# Replacements in an antibody Fv against an HMA domain-containing protein

The target was an HMA domain-containing protein from Alicyclobacillaceae, or possibly one domain of it.

Target sequence: MSIANILIRKAAADEVRSVSTALNALSGVERAVVDLSTNRISVEFEDDVVNLNQLRKTVQAHGIDVLSEWKEPF

Starting Fv, with VH and VL each numbered sequentially: VH: QITLKESGPTLVKPTQTLTLTCTVSGFSVEFFGIHWIRQPPGKALEWLGVIRQFDKKRYNAAFMSRLTITKDNSKNQVVLTMNNMDPVDTATYYCARYIDTSNAFEYWGQGTLVTVSS VL: DIQMTQSPSSLSASVGDRVTITCKASQDIDKKLAWYQQKPGKAPKLLIYDASTRLTGVPDRFSGSGYGTDFTFTISSLQPEDIATYFCQQSGGGTITFGQGTKLEIK

Predicted starting complex, target first:
């Protein structure tokens, strides 16, 4: 299991809730949580099932601009 | 304003268990990893481990048999527990926040002295 | 684990001198190297990250360079307030390792 960080542009709580629901529904995602104070999404996922590009595209598909995404280095 | 502060200073006897608390303000420990790092007097810094999102942990192999890092998101605190303390464990202990985009520790606590002696 | 070998262990120099400190990593760490200043009784202070990027507010006499395994930290014109221990830190291998430090003294 890895952790992804996804930095997003400021978004409304409703938009963020919908993307959180979509991320949590993806195969290979254990959990996704959003910190509105820092505009970050944290995702716990299985690397061999889903990757950063798929996570980013899921967020973008809900109309939220992604500034960057990376794996937690530890 | 971001701050981290270690509890203490602490005096422990050999074989006893050390418990240190890092109290954080200015950001949530739920969303950022908190590292523990120590420095024996006159020696290099030693990375001990990290607790991050989803309570995921990574420990330095040299310490993992006696090291536990836990957190309480509601109190915004991270706790270091180290069993079977020995005089060689005497050091200043720091909690710190790593910044992923800089690959470095930008925010440090002031440090707390832990002395292990009879 | 990735070992960091820092040279020299101590250094004595005069105000105005150019000071150079090196760190060598046992494995390729790309540019994932930071330099810190530590004064007695204080927490480390980050000066340089990603091998060569100066943190905002750090004087331009401090610089870093390198890539892969060989890294250099330079103070271009030593000032009296630069008395401290300097050390590197790697983050390229999923763990954190620090150099043993260089104690810098003013003659």
């Amino acid at each position: 299991m890895s952790i992804a960080n996804i930095l997003i542009r400021k978004a409304a709580a409703d938009e963020v809730r919908s993307v959180s629901t979509a991320l949590n529904a993806l195969s290979g995602v254990e959990r996704a949580v959003v910190d509105l104070s820092t505009n970050r999404i944290s995702v716990e996922f299985e690397d061999d099932v889903v990757n950063l590009n798929q996570l980013r595209k899921t967020v973008q598909a809900h109309g939220i601009d992604v500034l960057s995404e990376w794996k937690e280095p530890f | 304003q971001i701050t981290l502060k270690e509890s203490g200073p602490t005096l422990v006897k050999p074989t006893q268990t050390l418990t240190l608390t890092c109290t954080v303000s200015g950001f949530s420990v739920e969303f950022f990893g908190i590292h523990w790092i120590r420095q024996p007097p006159g020696k290099a810094l030693e990375w001990l481990g990290v607790i991050r999102q989803f309570d995921k942990k990574r420990y330095n192999a040299a310490f993992m048999s006696r090291l536990t890092i836990t957190k309480d998101n509601s109190k915004n605190q991270v706790v270091l527990t180290m069993n079977n303390m020995d005089p060689v464990d005497t050091a200043t202990y720091y909690c710190a926040r790593y910044i992923d985009t800089s690959n470095a520790f930008e925010y440090w606590g002031q440090g707390t002295l832990v002395t292990v002696s009879s | 684990d990735i070992q960091m070998t820092q040279s020299p262990s101590s250094l004595s120099a005069s105000v105005g001198d150019r000071v150079t400190i090196t760190c060598k990593a046992s494995q390729d760490i790309d540019k994932k190297l930071a330099w810190y200043q530590q004064k007695p009784g204080k927490a480390p202070k980050l000066l340089i990250y990603d091998a060569s990027t100066r943190l905002t507010g750090v004087p331009d006499r401090f610089s870093g360079s390198g890539y892969g395994t060989d890294f250099t930290f330079t103070i271009s014109s030593l000032q009296p307030e630069d008395i401290a221990t300097y050390f590197c830190q790697q983050s390229g291998g999923g763990t954190i390792t620090f150099g043993q430090g260089t104690k810098l003294e003013i003659k």

Every structure here was predicted, and every binding outcome was inferred from those structures rather than measured.

## Trial 1: VH T101G

With VH T101G, the predicted association with the target improved. VH Thr101, in CDR-H3, had made no consistent contact, and the glycine only grazed target Trp70. The bigger change came next door, where VH Asp100 traded a hydrogen bond to Trp70 for a salt bridge with target Arg40. Packing against target Phe74 also shifted, from VH His35 and Tyr98 to VH Trp47.

Glycine allows backbone shapes that threonine resists, so it may have let the loop position its aspartate better. This variant became the parent, the best design so far and the base for further replacements.

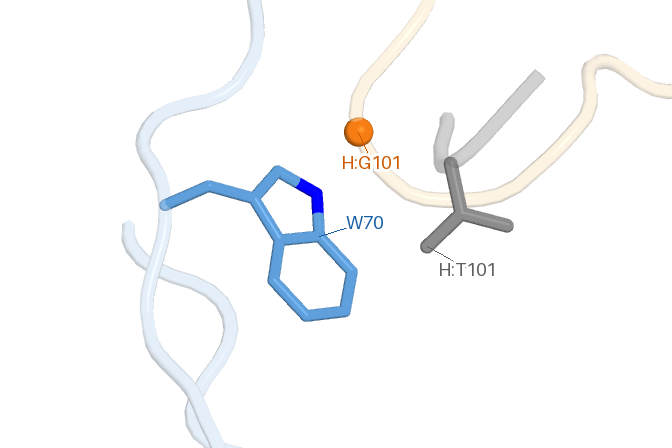
VH T101G beside target Trp70, with the old side chain in gray, the new residue in orange and the target in blue. The close-ups each come from a single predicted structure, whose polar contacts are dashed; some don't hold up in repeat predictions, and the text doesn't count them.

## Trial 2: VH F31Y + R52V

VH F31Y + R52V gave what was predicted to be a far worse binder. In CDR-H1, VH Tyr31 kept the phenylalanine's contacts with target Val33 and Asp35 but lost Val34. In CDR-H2, VH Val52 lay against target Ile3, Glu72 and Phe74, without the arginine's hydrogen bond to the Phe74 backbone.

VH Phe54 also lost target Val43, and VL Ile96 lost Phe74. A short, branched valine may have seated the surrounding loop poorly, though the two replacements were not separated. The parent was kept.

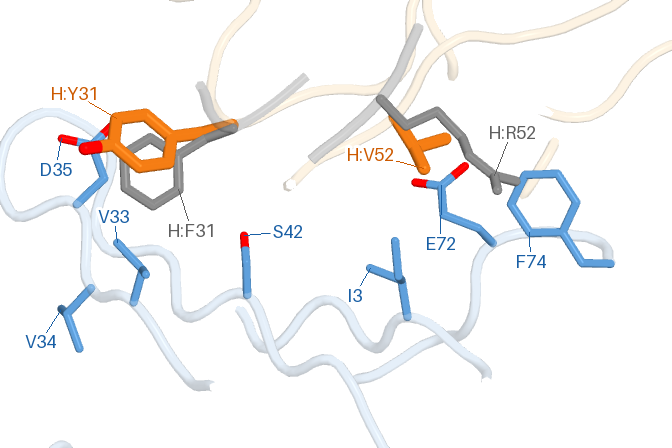
VH F31Y + R52V with target Ile3, Val33, Val34, Asp35, Glu72 and Phe74.

## Trial 3: VH F54P

With VH F54P, the Fv was expected to bind far less avidly. VH Phe54, in CDR-H2, had covered a broad patch of the target's strands: Ile3, Arg31, Val33, Ser42, Val43 and Glu44. The proline variant could not be placed reliably, so its contacts were unknown.

Proline removes the aromatic surface and constrains the backbone, and either effect could explain the result. The parent stayed.

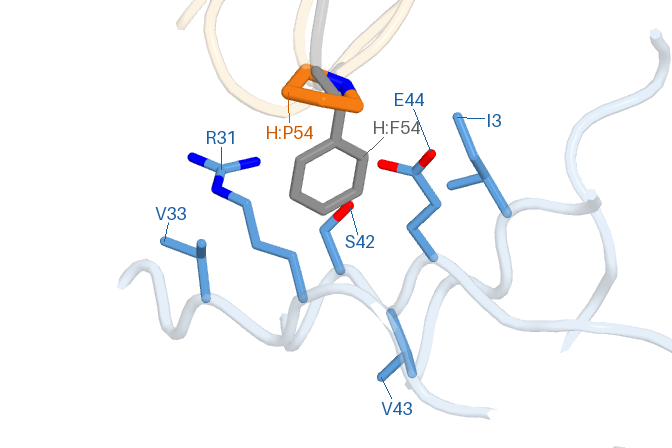
VH F54P at the patch formed by target Ile3, Arg31, Val33, Ser42, Val43 and Glu44.

## Trial 4: VH H35Y + F54E

VH H35Y + F54E left the parent the better predicted binder by a wide margin. VH His35, in CDR-H1, had only brushed target Phe74, whereas VH Phe54 had spread across the strands. No dependable model of the new complex emerged.

Glutamate would bring a negative charge to a partly nonpolar patch that already held target Glu44. That was a plausible cause, although the bulkier tyrosine could have contributed. Neither replacement was kept.

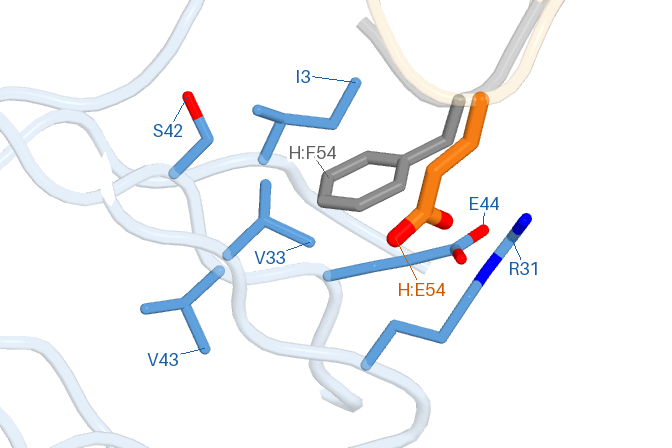
VH F54E laid onto the parent's pose, near target Ile3, Arg31, Val33 and Glu44.

## Trial 5: VH F32Y

As a result of VH F32Y, computed affinity was essentially neither gained nor lost. VH Phe32, in CDR-H1, had rested against target Arg40. Tyrosine preserved that contact and added a hydrogen bond to the arginine, as did the backbone of VH Phe31.

Polar groups must give up water to bond with each other, which may be why the additions brought no clear benefit. The parent kept its phenylalanine.

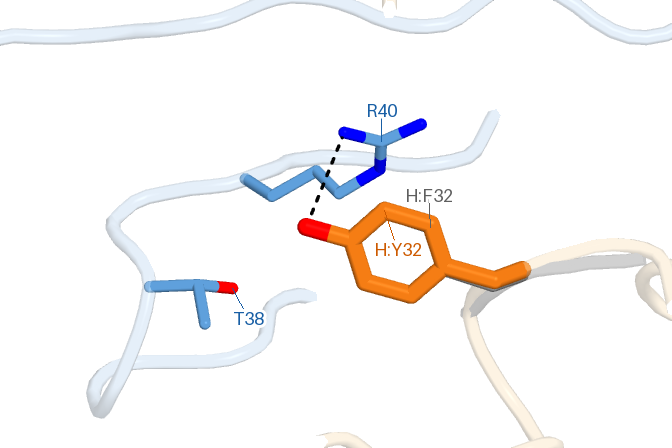
VH F32Y next to target Thr38 and Arg40.

## Trial 6: VH F32L + Q53S

The bottom line on VH F32L + Q53S was much poorer predicted binding. VH Gln53, in CDR-H2, had hydrogen-bonded to target Asn5 and Ser42 while touching Ile3 and Glu72, and VH Phe32 had leaned on target Arg40. The variant's placement was too uncertain to read contacts from.

Serine probably lacked the reach for the glutamine's bonds, and leucine offered the arginine no flat ring. The two effects could not be told apart, and both replacements were dropped.

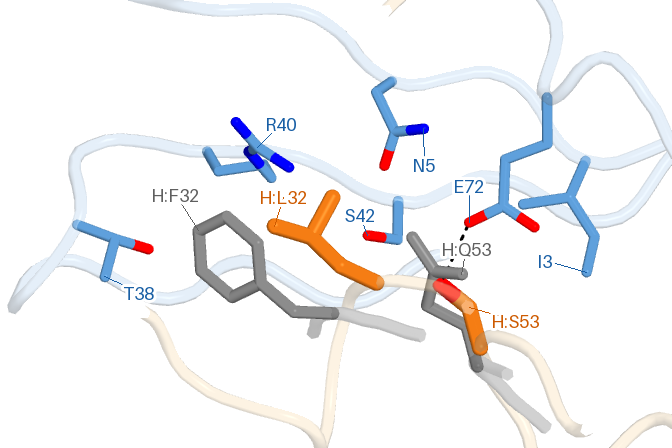
VH F32L + Q53S with target Ile3, Asn5, Thr38, Arg40, Ser42 and Glu72.

## Trial 7: VH F32W + Q53S

With VH F32W + Q53S, the modelled association deteriorated sharply. VH Trp32 kept an aromatic ring against target Arg40. VH Ser53 still touched target Ile3 and found a hydrogen bond to Glu72, but the bonds to Asn5 and Ser42 were gone.

Serine had now accompanied a large drop beside two different residues at VH position 32, which pointed toward the missing glutamine without proving it responsible. The parent was unchanged.

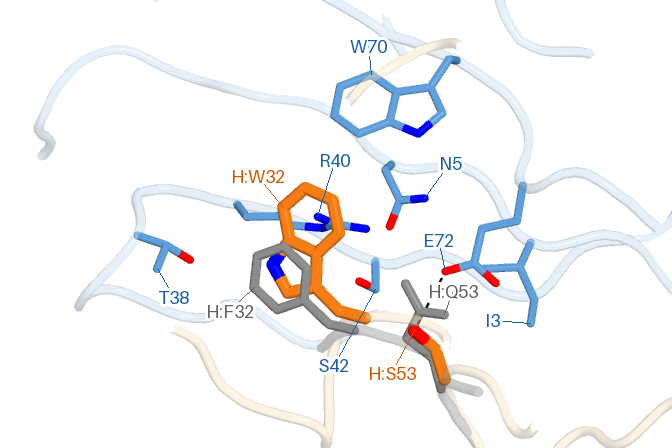
VH F32W + Q53S with target Ile3, Asn5, Arg40, Ser42, Trp70 and Glu72.

## Trial 8: VH R52L + N103T

VH R52L + N103T produced a better predicted binder. VH Leu52 gave up the arginine's contacts with target Phe74, including the backbone hydrogen bond, and settled against Ile3 and Glu72. In CDR-H3, VH Thr103 met target Pro73 as the asparagine had. VH His35 regained Phe74, and VH Lys56 no longer sat near the like-charged target Arg31.

Leucine may have suited the nonpolar Ile3 while offering more reach than valine, and reduced repulsion may have helped. Neither replacement was tested alone, and both entered the new parent.

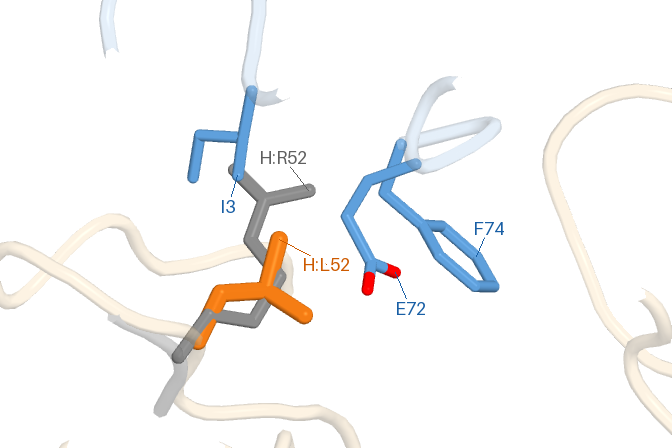
VH R52L among target Ile3, Glu72 and Phe74.

## Trial 9: VH Q53S + VL G94F

With VH Q53S + VL G94F, the Fv was predicted to hold the target much less avidly. VH Ser53 lost the hydrogen bonds to target Asn5 and Ser42 and only skimmed Ile3 and Ser42. In CDR-L3, VL Gly94 had been at the fringe of target Phe74, and phenylalanine made only glancing contact with Pro73 and Phe74.

This time VH Phe32 was intact, which strengthened the inference that the glutamine mattered. Neither replacement was carried forward.

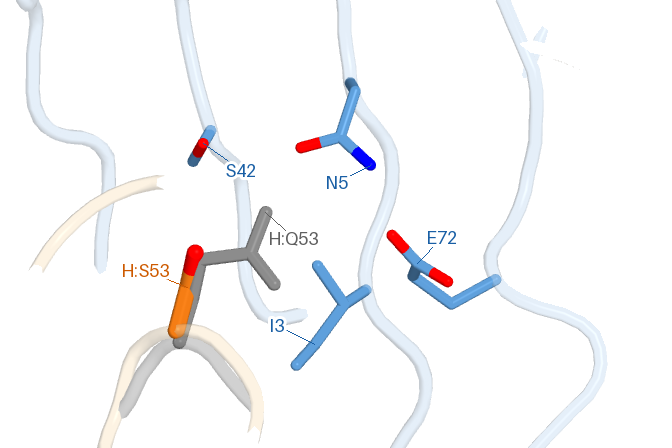
VH Q53S near target Ile3, Asn5, Ser42 and Glu72.

## Trial 10: VH F32Y + G101S

VH F32Y + G101S roughly matched the parent in predicted binding. VH Tyr32 and the VH Phe31 backbone again hydrogen-bonded to target Arg40, though the contact between VH position 32 and target Thr38 was lost. VH Ser101 sat more fully against target Trp70 than glycine had.

The extra contacts brought no evident advantage, but a small serine appeared tolerable at VH position 101. The parent was retained.

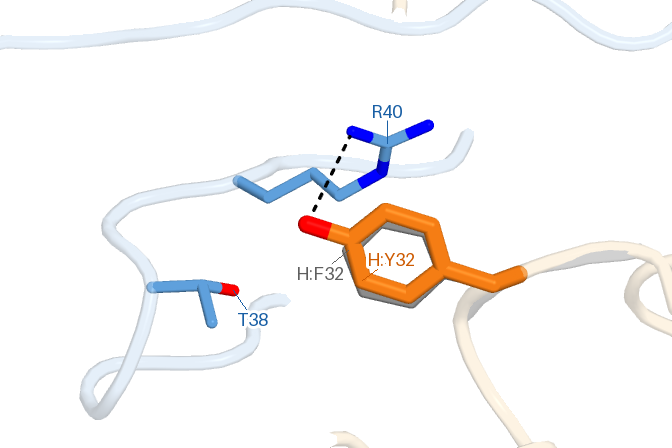
VH F32Y alongside target Thr38 and Arg40.

## Trial 11: VH F31T + L52V

VH F31T + L52V resulted in a large loss of computed affinity. VH Phe31 had spanned target Val33, Val34 and Asp35, whereas threonine reached only Asp35, to which it hydrogen-bonded. VH Val52 scarcely reached target Ile3 and Glu72, and VH His35 slipped off target Phe74.

Both replacements shrank a hydrophobic side chain, and the new bond apparently could not repay the lost packing. Both were discarded.

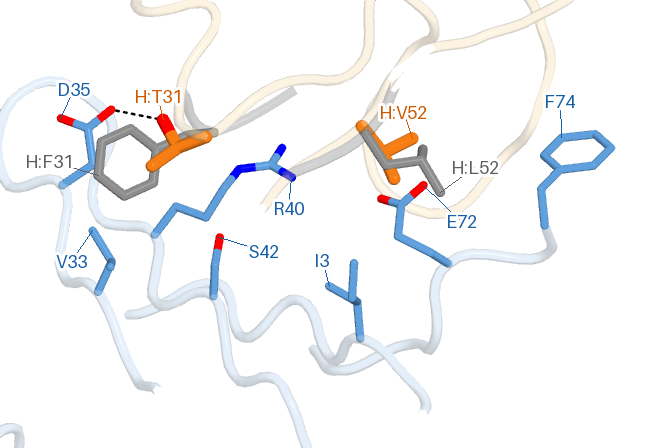
VH F31T + L52V with target Ile3, Val33, Asp35, Glu72 and Phe74.

## Trial 12: VH Y98M + T103F

For VH Y98M + T103F, the upshot was improved predicted binding. Both positions lay in CDR-H3, facing the end of the target chain. VH Tyr98 had hydrogen-bonded to target Glu72, while methionine instead nestled against Phe74. VH Phe103 kept the threonine's contact with target Pro73 and extended to Trp70.

These ring-bearing target residues plausibly favored large nonpolar partners. The pair was carried forward as the new parent.

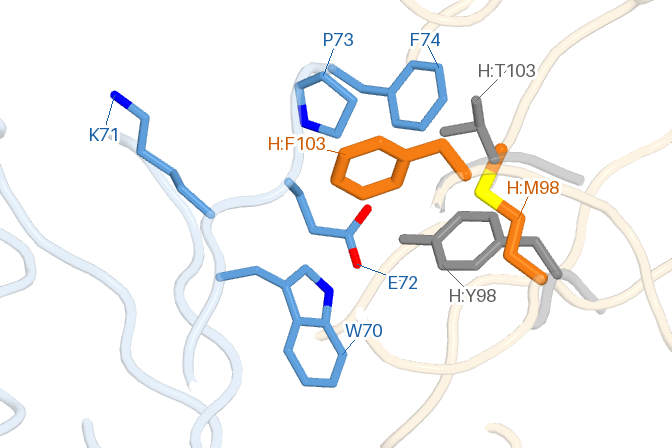
VH Y98M + T103F along target Trp70, Lys71, Glu72, Pro73 and Phe74.

## Trial 13: VH F54E + VL G94H

With VH F54E + VL G94H, the predicted association weakened greatly. VH Glu54 formed a salt bridge with target Arg31, but it lay close to the negative Glu44 and lost the phenylalanine's broad packing. Neighboring VH Gln53 also lost its hold on target Ser42. VL His94, like the glycine, stayed at the edge of target Phe74.

The contacts suggested that most of the damage arose at VH position 54, where an ion pair seemed a poor substitute for the ring. The parent stood.

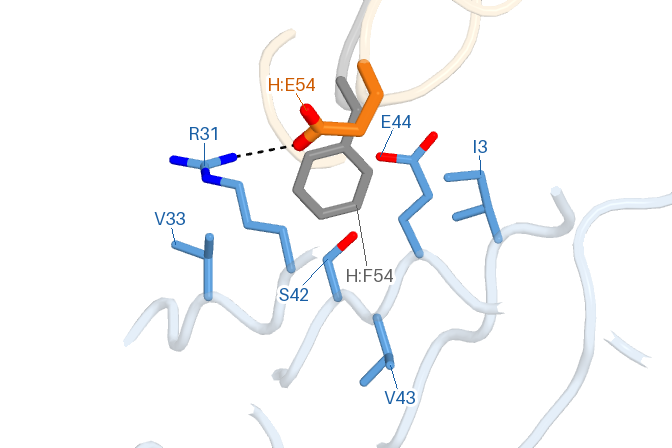
VH F54E facing target Ile3, Arg31, Val33, Ser42, Val43 and Glu44.

## Trial 14: VH G33A + F103T

VH G33A + F103T made a worse binder in the predictions. VH Gly33, in CDR-H1, had lacked a consistent contact, and alanine only grazed target Glu72. VH Thr103 retained target Pro73 but lost Trp70, and VH Met98 came away from Phe74. VH Lys56 exchanged hydrogen bonds to the target backbone at Met1 and Phe74 for a salt bridge with Glu44.

This supported a role for the ring at VH position 103, although the alanine could have shared the blame. The parent was kept.

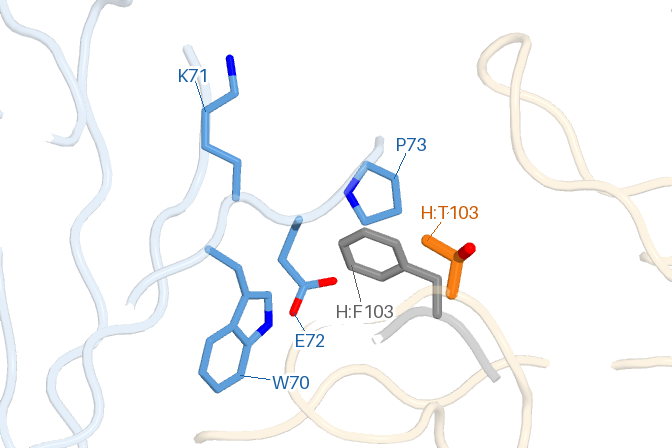
VH F103T beside target Trp70, Lys71, Glu72 and Pro73.

## Trial 15: VH F31Y + F103W

With VH F31Y + F103W, the Fv was expected to bind about as before. VH Tyr31 again kept target Val33 and Asp35 while losing Val34. VH Trp103 left target Trp70, lay along Glu72, Pro73 and Phe74, and hydrogen-bonded to the Lys71 backbone. VH His35 and Val50 both lost Phe74.

The two positions seemed to accept another aromatic residue, although opposing effects could have cancelled. In hindsight, this made VH R52V the likelier cause of the drop in trial 2. The parent remained.

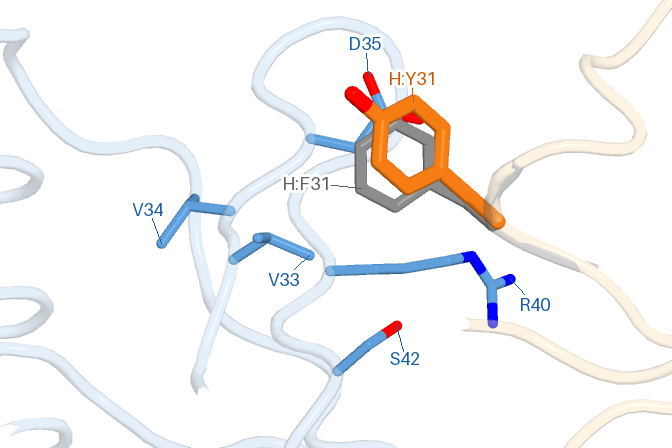
VH F31Y near target Val33, Val34, Asp35, Arg40 and Ser42.

## The final design: VH R52L + Y98M + T101G + N103F

The best design overall came from trial 12, with VL unchanged. It was predicted to bind far better than the starting Fv, and its interface was modelled with confidence.

Final sequence: VH: QITLKESGPTLVKPTQTLTLTCTVSGFSVEFFGIHWIRQPPGKALEWLGVILQFDKKRYNAAFMSRLTITKDNSKNQVVLTMNNMDPVDTATYYCARMIDGSFAFEYWGQGTLVTVSS VL: DIQMTQSPSSLSASVGDRVTITCKASQDIDKKLAWYQQKPGKAPKLLIYDASTRLTGVPDRFSGSGYGTDFTFTISSLQPEDIATYFCQQSGGGTITFGQGTKLEIK

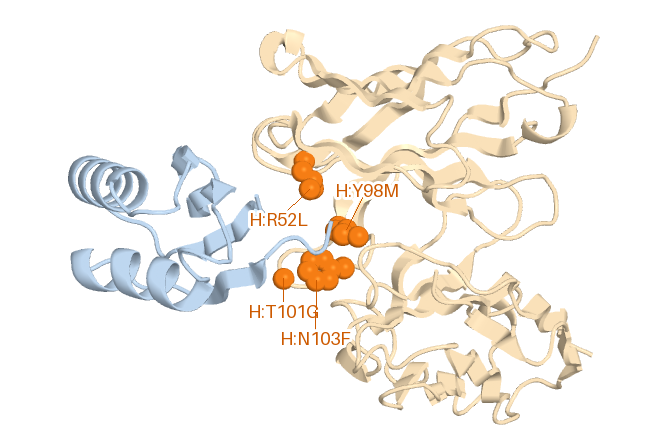
The whole final complex, with the target in pale blue, the Fv in pale orange and the side chains that differ from the start as orange spheres.

## What this target wants from a binder

On the target's strands, the predictions favored an aromatic ring at VH position 54, over Ile3, Val33 and their neighbors, and a glutamine at VH position 53, long enough to hydrogen-bond to Asn5 and Ser42. Beside them, leucine appeared to suit VH position 52. Aromatic residues at VH positions 31 and 32 covered target Val33 to Asp35 and Arg40, with tyrosine showing no clear advantage over phenylalanine.

Around target Trp70, Pro73 and Phe74, the predictions favored nonpolar bulk, supplied by VH Met98 together with an aromatic residue at VH position 103. Glycine was favored over threonine at VH position 101, perhaps because it helped VH Asp100 pair with target Arg40, and serine seemed tolerated.

The replacements to avoid were proline or glutamate at VH position 54, serine at 53, valine at 52 and threonine at 31, though only the proline was tested alone. Across these variants, a new hydrogen bond or salt bridge did not rescue predicted binding once broad packing had been lost.